The target was a DUF6626 family protein from Spiribacter sp. SP10B.

Target sequence: MEKEMAINFLDEVYTQLEQLDLVSSRREFCEQWLGRAEGYVRTLRFYRYQPSVDVLSVLANRLDHYARHFSKSDVVVQERLETLKGDCWRDIEQRSRLAWMRAEASRSRERRQGDDVETQYKESMNG

Starting minibinder sequence: MSIEDLLEPGLEVYRLYLARQASGEDDGDSLSLEDVEDIVKSIAEHNGFSEDEFEEVMAAVLASN

Folding the sequences together gives this model.
């Protein structure tokens, strides 16, 4: 019964890692799995923000490493870690989609307002 | 959708960082300036803002006090 609200994704990951005995404290989770101090995660939780793609990528890489470690010795642990990794990638892919859609909309708008954007882009950005 | 959508939460988190520094906060509630930057970047990512827009907002946040 853990669907009272859309809780911070990081709290869900921590809870599952603790249940699997892969972390023993919130500080260990933050420092070793996210590369961040505990205050960072508490701030995200308080404001209900999500971590950046950089932090999600670090977490996904750690989850993948341990999933591969357990692939022959404990399939249940491996599958749980793979599920969490998949959730990280789903979030990352959604952000990439939003960035692509926003960039495409802006490029289309500029293309209609003037044709100089392509020339300026090639000459100034490559120079 | 506008730069103001990114500026206000950035200022709020920056003020929290300043308050923690002034109080001498230690374990658990520590924030670094890199943490503030990362949080603002995450919000920018959710809204599709460019790197230039993010940097402009961070400069404004840092100059606010």
């Amino acid at each position: 019964m853990e669907k009272e609200m859309a809780i911070n994704f990081l709290d869900e990951v921590y809870t599952q890692l603790e249940q699997l005995d892969l972390v023993s404290s919130r500080r260990e989770f933050c420092e070793q799995w996210l590369g961040r101090a505990e205050g960072y995660v508490r701030t995200l939780r308080f404001y209900r923000y999500q971590p950046s793609v950089d932090v999600l990528s670090v977490l996904a890489n750690r989850l993948d490493h341990y999933a591969r470690h357990f692939s022959k010795s404990d399939v249940v642990v491996q599958e749980r870690l793979e599920t969490l990794k998949g959730d990280c990638w789903r979030d990352i892919e959604q952000r990439s989609r939003l960035a692509w859609m926003r960039a495409e909309a802006s490029r289309s708008r500029e293309r209609r307002q003037g044709d100089d954007v392509e020339t300026q882009y090639k000459e100034s950005m490559n120079g | 959708m506008s730069i103001e959508d990114l500026l206000e939460p950035g200022l709020e988190v920056y003020r929290l960082y300043l308050a923690r520094q002034a109080s001498g906060e230690d374990d658990g509630d520590s924030l670094s300036l890199e943490d503030v930057e990362d949080i603002v970047k995450s919000i920018a990512e959710h809204n599709g803002f460019s790197e230039d827009e993010f940097e402009e907002v961070m400069a404004a946040v840092l100059a606010s006090n």

All structures and all changes in binding described here were predicted by computation, and none was confirmed by measurement.

## Design 1: position 13

The swap p.Val13Ile lengthened a side chain in the binder's first helix, where valine had only grazed the target's Tyr49. Predicted affinity after the swap stood above that of the starting design, and this design became the incumbent. Ile13 lay against both Tyr47 and Tyr49 of the target. The extra carbon probably let it bury aromatic surface that valine could not reach.

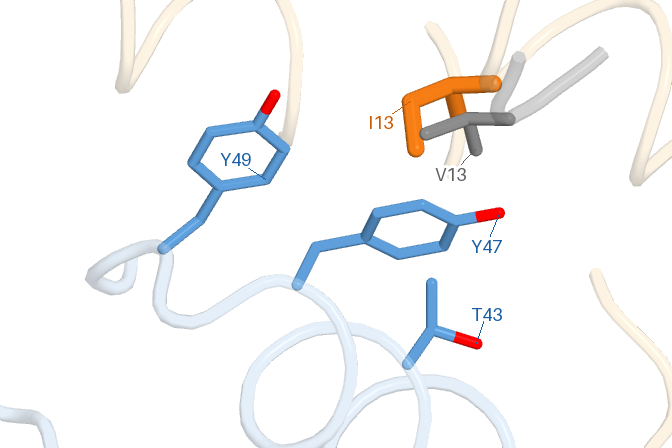
The swap p.Val13Ile beside target Thr43, Tyr47 and Tyr49, with the old side chain in gray, the new one in orange and the target's residues in blue. Dashes in these pictures mark polar contacts in a single prediction; the text goes by what most predictions agree on, which may be fewer bonds.

## Design 2: positions 12, 28 and 46

In p.Glu12Pro + p.Gly28Pro + p.His46Gln, the binder's Glu12 had rested on target Tyr47, its loop residue Gly28 had shared a backbone hydrogen bond with target Gly39, and its second-helix His46 had leaned on target Gln50. With these swaps, the complex was predicted to form far less readily than the incumbent's. Those contacts all survived, and the Gln46 backbone added a hydrogen bond to target Arg102, so the contacts did not explain the loss. Backbone strain from the prolines was a plausible cause.

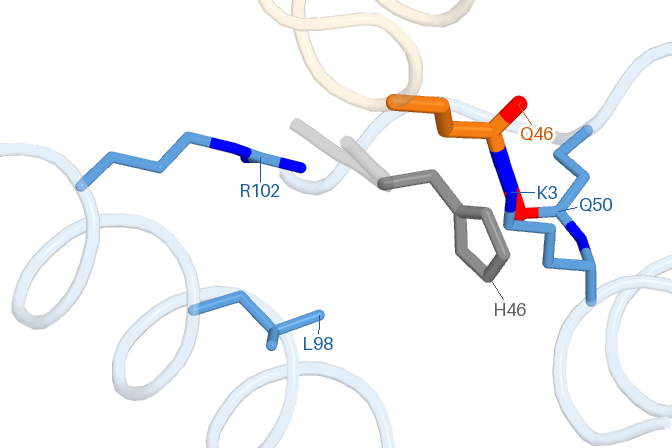
The swap p.His46Gln with target Lys3, Gln50, Leu98 and Arg102.

## Design 3: positions 30 and 39

The pair p.Ser30Gln + p.Ile39Tyr changed a binder loop serine that skimmed target Gly39 and Tyr40, and a second-helix isoleucine nestled among target Tyr40, Thr43, Leu44 and Tyr49. Relative to the incumbent, it greatly weakened the predicted association. The binder could not be placed reliably on the target. Tyrosine may have fitted the isoleucine's niche poorly, though the loop swap could also have contributed.

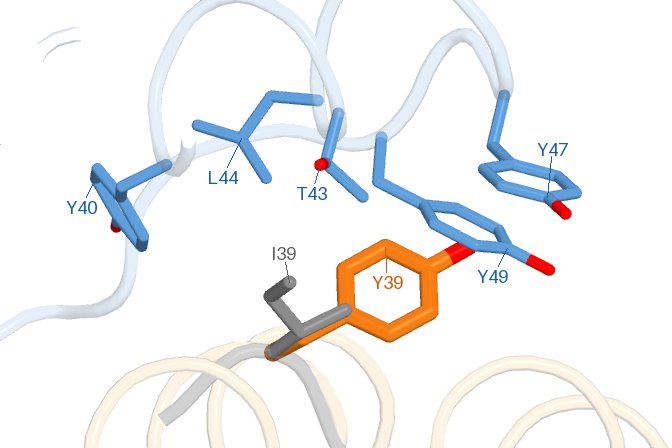
The swap p.Ile39Tyr, laid onto the earlier design's pose, among target Tyr40, Thr43, Leu44, Tyr47 and Tyr49.

## Design 4: positions 39 and 49

In p.Ile39Thr + p.Phe49Glu, the same binder isoleucine was replaced along with a loop phenylalanine that had lain against target Arg102. Computed affinity stood far below the incumbent's, and no dependable binding arrangement emerged. Threonine kept isoleucine's branching but was smaller and polar, while glutamate removed an aromatic face from beside the arginine. Either loss of nonpolar surface might have been responsible.

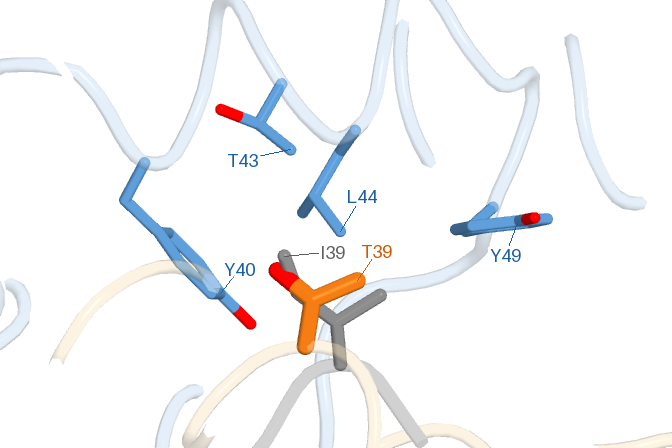
The swap p.Ile39Thr with target Tyr40, Thr43, Leu44 and Tyr49.

## Design 5: positions 16, 42 and 48

The binder next received p.Leu16Tyr + p.Ser42Arg + p.Gly48Thr. Leu16 had touched target Tyr47, and Gly48 had brushed target Leu98, Ala99 and Arg102. Ser42 had sat against target Ser52, hydrogen bonding to Arg95 and the backbone of Gln50 and Pro51. The complex was expected to form much less readily than the incumbent's, and its geometry was uncertain. A long, positive arginine seemed ill suited to the serine's tight site beside target Arg95, but its effect was not isolated.

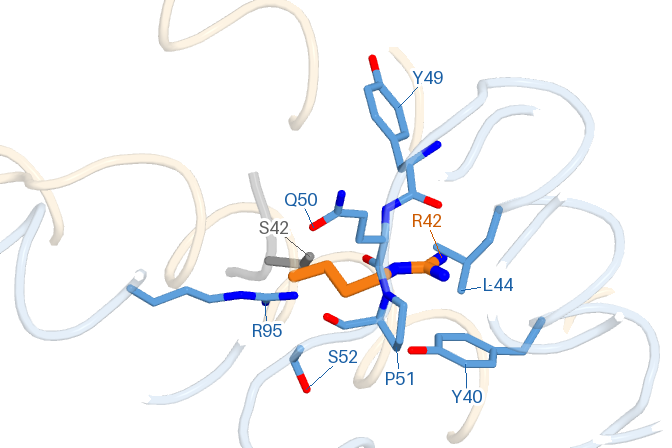
The swap p.Ser42Arg, laid onto the earlier design's pose, with target Tyr40, Leu44, Tyr49, Gln50, Pro51, Ser52 and Arg95.

## Design 6: position 53

The swap p.Glu53Asp shortened an acid in the binder's third helix that had formed a salt bridge with target Arg102. Relative to the incumbent, it left the predicted association essentially unaltered and was not carried forward. Asp53 made no lasting contact with the target. The bridge therefore seemed to contribute little, as is common for ion pairs exposed to water.

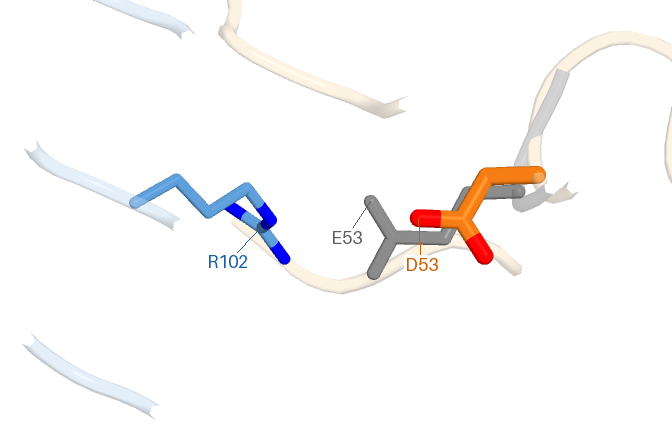
The swap p.Glu53Asp beside target Arg102.

## Design 7: positions 1, 29 and 39

In p.Met1Phe + p.Asp29Asn + p.Ile39Phe, the binder's Met1 backbone had hydrogen bonded to target Arg102, loop residue Asp29 had paired with target Arg42, and Ile39 had filled its niche by target Tyr40 and Leu44. Predicted affinity stood far below the incumbent's, with no trustworthy placement of the binder. Phenylalanine was nonpolar, so shape might have mattered at position 39 as well as hydrophobicity. Neutralizing Asp29 was another possible cause.

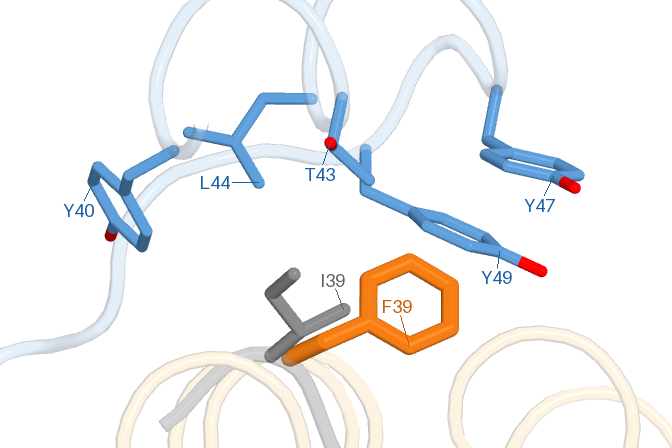
The swap p.Ile39Phe, laid onto the earlier design's pose, among target Tyr40, Thr43, Leu44, Tyr47 and Tyr49.

## Design 8: positions 30, 39 and 41

The set p.Ser30Arg + p.Ile39Gly + p.Lys41Leu altered the binder's lightly engaged loop serine, its niche-filling isoleucine, and a second-helix lysine salt-bridged to target Asp54. The complex was predicted to form far less readily than the incumbent's, and the binding mode was unresolved. Glycine would have emptied the niche and loosened the helix, while leucine could not pair with an acid. Larger, smaller and polar replacements for Ile39 had all accompanied large predicted losses, although always alongside other swaps.

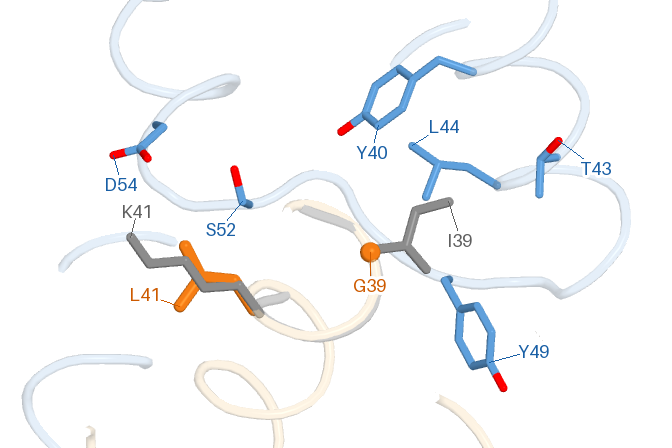
The swaps p.Ile39Gly + p.Lys41Leu, laid onto the earlier design's pose, with target Tyr40, Thr43, Leu44, Tyr49, Ser52 and Asp54.

## Design 9: positions 12 and 55

In p.Glu12Pro + p.Glu55Gln, the binder's Glu12 had rested on target Tyr47, whereas Glu55 in the third helix had no regular partner on the target. Relative to the incumbent, the pair sharply weakened the modelled association. Pro12 only grazed Tyr47, and Gln55 stayed unengaged. Binder Ile13 lost target Tyr49, while other contacts shifted. Proline lacks the amide hydrogen that a helix needs, so distortion of the first helix could have accounted for both this result and design 2.

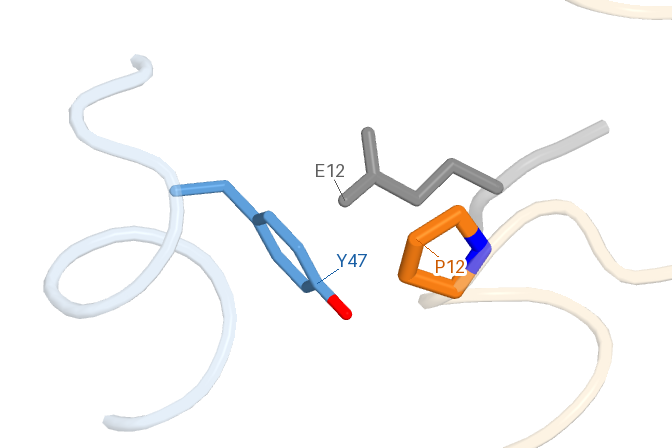
The swap p.Glu12Pro beside target Tyr47.

## Design 10: position 43

The swap p.Ile43Arg replaced a second-helix binder residue that had pressed against target Tyr49. Predicted affinity stood about level with the incumbent's, and the incumbent was retained. Arg43 still lay against the ring, probably because its long aliphatic stem could stand in for isoleucine. Elsewhere, gains and losses may have offset each other: binder Ser30 gained a backbone hydrogen bond with target Gly39, for example, while binder Ser42 lost its bond to target Arg95.

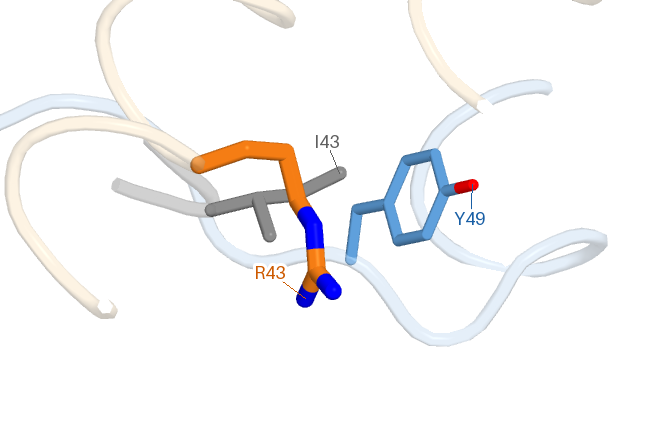
The swap p.Ile43Arg beside target Tyr49.

## Design 11: position 9

The swap p.Pro9Val removed a proline from the binder's first helix that had made only glancing contact with target Tyr49. The complex was predicted to form far less readily than the incumbent's, and the binder had no well-defined position on the target. So light a contact did not explain so large an effect, and the cause remained unclear.

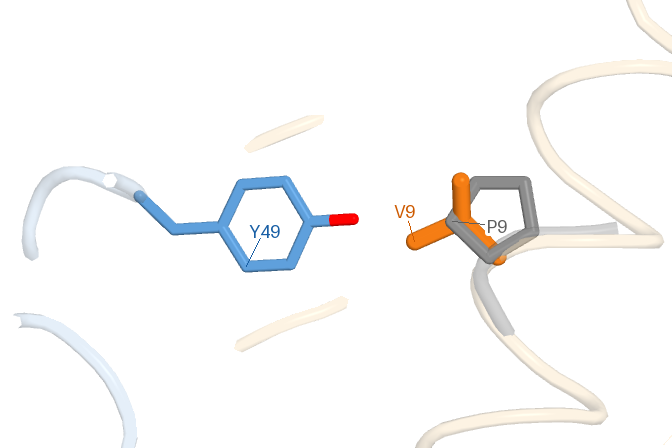
The swap p.Pro9Val, laid onto the earlier design's pose, beside target Tyr49.

## Design 12: positions 11, 20 and 31

The binder then received p.Leu11Met + p.Arg20Glu + p.Leu31Ile. In its first helix, Leu11 had made no consistent target contact and Arg20 had hydrogen bonded to target Thr43, which loop residue Leu31 also touched. Relative to the incumbent, the swaps strengthened the predicted association, and all three were carried forward.

Met11 remained unengaged, Glu20 just reached target Arg42, and Ile31 settled against target Gly39, although binder Ile13 lost target Tyr49. An acid near Arg42 may have improved the electrostatics, and Ile31 may have fitted well over the glycine, but no swap could be credited individually.

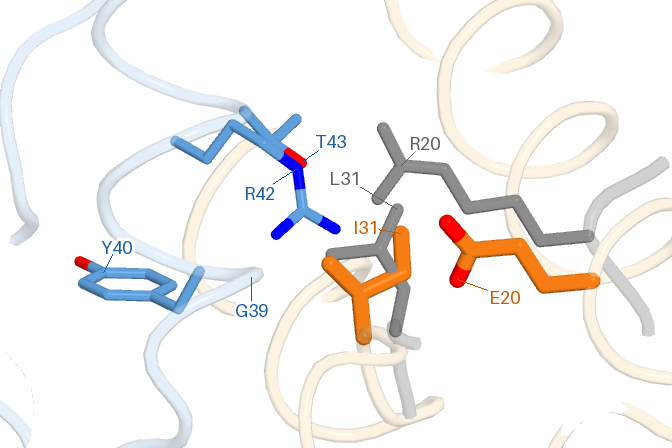
The swaps p.Leu31Ile + p.Arg20Glu with target Gly39, Tyr40, Arg42 and Thr43.

## Design 13: positions 45 and 48

In p.Glu45Asn + p.Gly48Val, the binder's second-helix Glu45 had lain against target Ser52, Val53 and Arg95, hydrogen bonding to the Val53 backbone and forming a salt bridge with Arg95. Gly48 had skimmed target Leu98, Ala99 and Arg102. Computed affinity stood far below that of the new incumbent.

Asn45 held none of the glutamate's contacts. Val48 met Ala99 and Arg102, but binder Phe49 lost Arg102. The shorter, neutral asparagine probably could not sustain the polar network, and a branched residue in place of glycine may also have disturbed the loop.

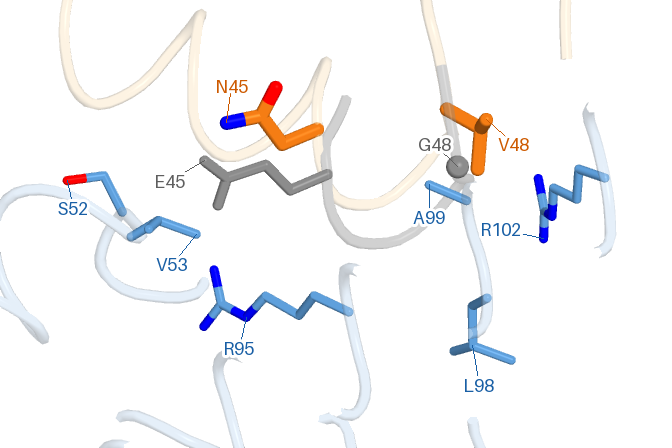
The swaps p.Glu45Asn + p.Gly48Val with target Ser52, Val53, Arg95, Leu98, Ala99 and Arg102.

## Design 14: positions 13 and 53

The pair p.Ile13Pro + p.Glu53Ser removed the binder isoleucine resting on target Tyr47 and the glutamate paired with target Arg102. The complex was expected to form much less readily than the incumbent's. Pro13 touched target Tyr49 instead, Ser53 had no stable partner, and binder Asp29 and Ile31 both lost target Gly39. Because the Arg102 bridge had seemed dispensable in design 6, proline within the helix was the likelier cause.

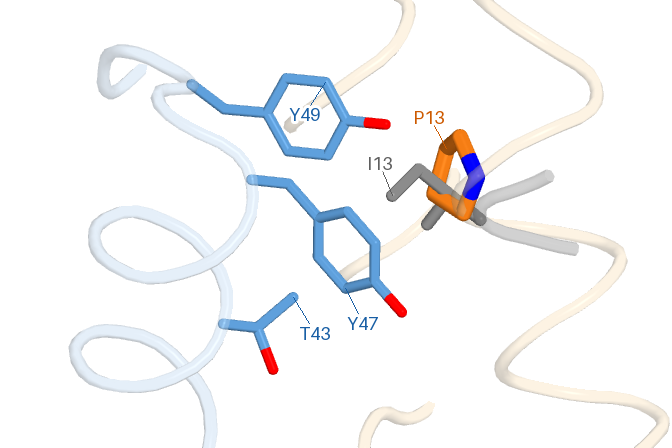
The swap p.Ile13Pro with target Thr43, Tyr47 and Tyr49.

## Design 15: position 43

The swap p.Ile43Val trimmed one carbon from the binder side chain lying against target Tyr49. Relative to the incumbent, it weakened the predicted association. Val43 still touched the ring, and binder Ile13 regained it, but binder His46 lost target Arg95. Since arginine had been tolerated here, the position seemed to need reach more than strict hydrophobicity.

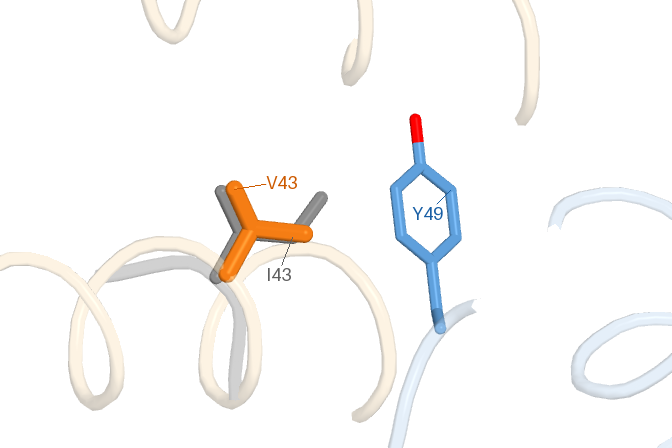
The swap p.Ile43Val beside target Tyr49.

## Design 16: positions 3 and 46

In p.Ile3Lys + p.His46Gln, the binder's first-helix Ile3 had no persistent target contact, while His46 had leaned on target Gln50 and Arg95. Predicted affinity stood above the incumbent's, and this design took its place. Binder Lys3 stayed clear of the target, Gln46 kept the histidine's partners, and Ile13 again reached target Tyr49. Flexible, polar glutamine may have suited that surface, or lysine may have acted indirectly. The result also pointed to the prolines as the problem in design 2.

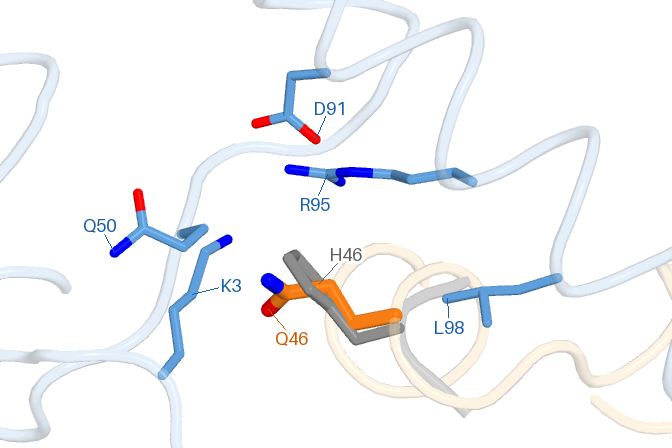
The swap p.His46Gln with target Lys3, Gln50, Asp91, Arg95 and Leu98.

## Design 17: positions 12, 29 and 45

The set p.Glu12Ile + p.Asp29Asn + p.Glu45Tyr removed three binder acids. Glu12 had rested on target Tyr47, and Glu45 had engaged target Ser52, Val53 and Arg95. Asp29 had paired with target Arg27, sat near the like-charged Glu38, and made backbone hydrogen bonds to Gly39 and Arg42. The complex was predicted to form less readily than the incumbent's.

The binder adopted a different pose, with Ile12 against target Trp89, Ile92 and Glu93, and neither Asn29 nor Tyr45 engaged. Losing the salt bridges probably unseated the original arrangement, and the new contacts apparently did not compensate.

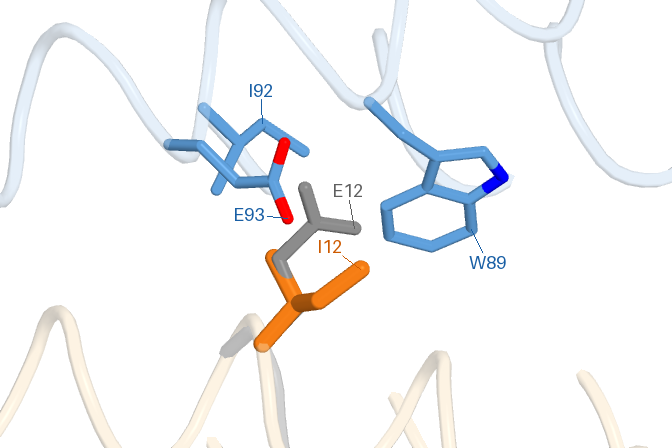
The swap p.Glu12Ile, with the old binder laid onto the new pose, beside target Trp89, Ile92 and Glu93.

## Design 18: positions 16, 34 and 42

In p.Leu16Asp + p.Glu34Met + p.Ser42Phe, the binder's Leu16 had lightly touched target Thr43 and Tyr47, and the backbone of second-helix Glu34 had hydrogen bonded to target Arg36. Ser42 had bonded to target Arg95 and the backbone of Gln50 and Pro51. Relative to the incumbent, the swaps weakened the modelled association.

Asp16 hydrogen bonded to Tyr47, and Met34 only brushed Arg36. Phe42 spread across target Tyr49 through Ser52 without the serine's hydrogen bonds. Together with design 5, this suggested that bulk was a poor substitute for a small hydroxyl there, though neither design isolated the position.

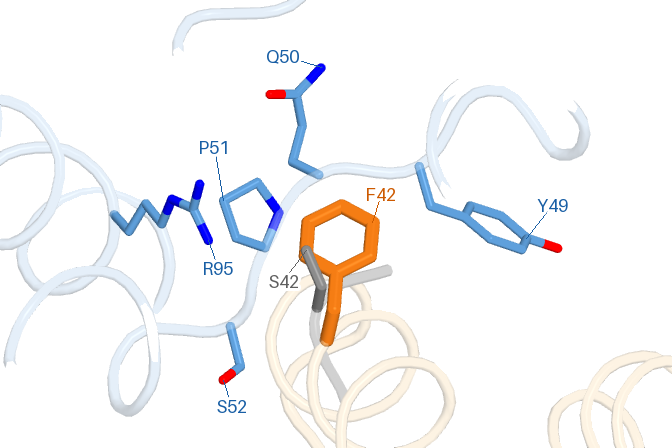
The swap p.Ser42Phe with target Tyr49, Gln50, Pro51, Ser52 and Arg95.

## Design 19: positions 9 and 30

The pair p.Pro9Ile + p.Ser30Val changed two binder residues at the fringe of the interface, Pro9 near target Tyr49 and Ser30 near target Ala37. Predicted affinity stood about level with the incumbent's, and the pair was not kept. Ile9 lay against target Tyr47, while Val30 remained marginal. Binder Ile13 traded target Tyr49 for Thr43, and Asp29 switched from target Arg27 to Arg42. Proline was evidently not essential at position 9. Isoleucine's longer reach might explain the contrast with design 11, but Val30 could also have contributed.

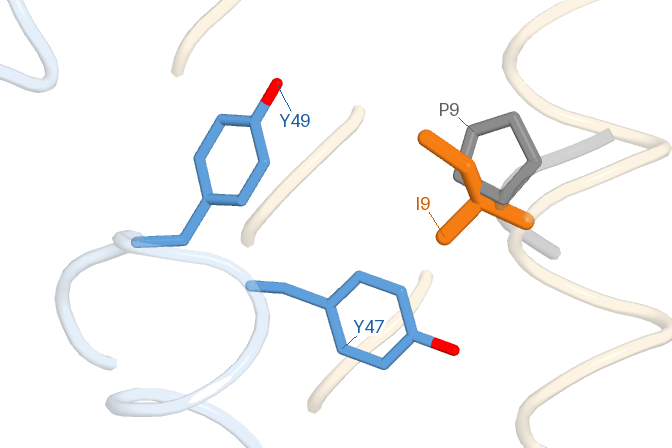
The swap p.Pro9Ile with target Tyr47 and Tyr49.

## The final design

Design 16 was the best overall, carrying p.Ile3Lys + p.Leu11Met + p.Val13Ile + p.Arg20Glu + p.Leu31Ile + p.His46Gln. It was predicted to bind far better than the starting design, and its interface was modelled with confidence.

Final sequence: MSKEDLLEPGMEIYRLYLAEQASGEDDGDSISLEDVEDIVKSIAEQNGFSEDEFEEVMAAVLASN

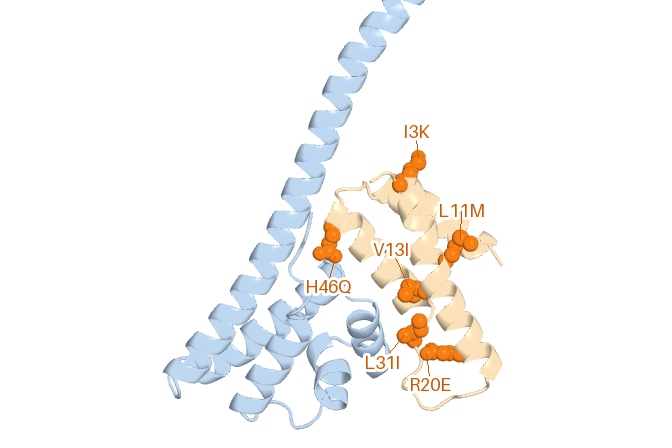
The whole final complex, with the target in pale blue, the binder in pale orange and the side chains that differ from the start as orange spheres.

## What the target wanted from a binder

The predictions favored aliphatic side chains over the target's Thr43, Leu44, Tyr47 and Tyr49. Binder Ile39 sat at the center, flanked by Ile13 and Ile43. Isoleucine outperformed valine at both flanking positions in single swaps, and arginine was tolerated at 43.

Around that patch, the predictions favored keeping the second helix's polar contacts. Binder Asp35 and Asp38 paired with target Arg36, and Lys41 with target Asp54. The small Ser42 hydrogen bonded to the target's Gln50 and Pro51 backbone, and the long, acidic Glu45 reached target Arg95 and the Val53 backbone, with Gln46 alongside. In the binder's loops, Asp29 and Ile31 held the region around target Gly39, and Phe49 lay against target Arg102. Support for these residues came from the modelled contacts or from combined swaps, so it was less direct. The salt bridge from binder Glu53 appeared optional.

The predictions disfavored proline at binder positions 12 and 13, and valine alone at 9. They also went against every design that replaced Ile39, enlarged Ser42 or Gly48, or removed the charge from Asp29 or Glu45.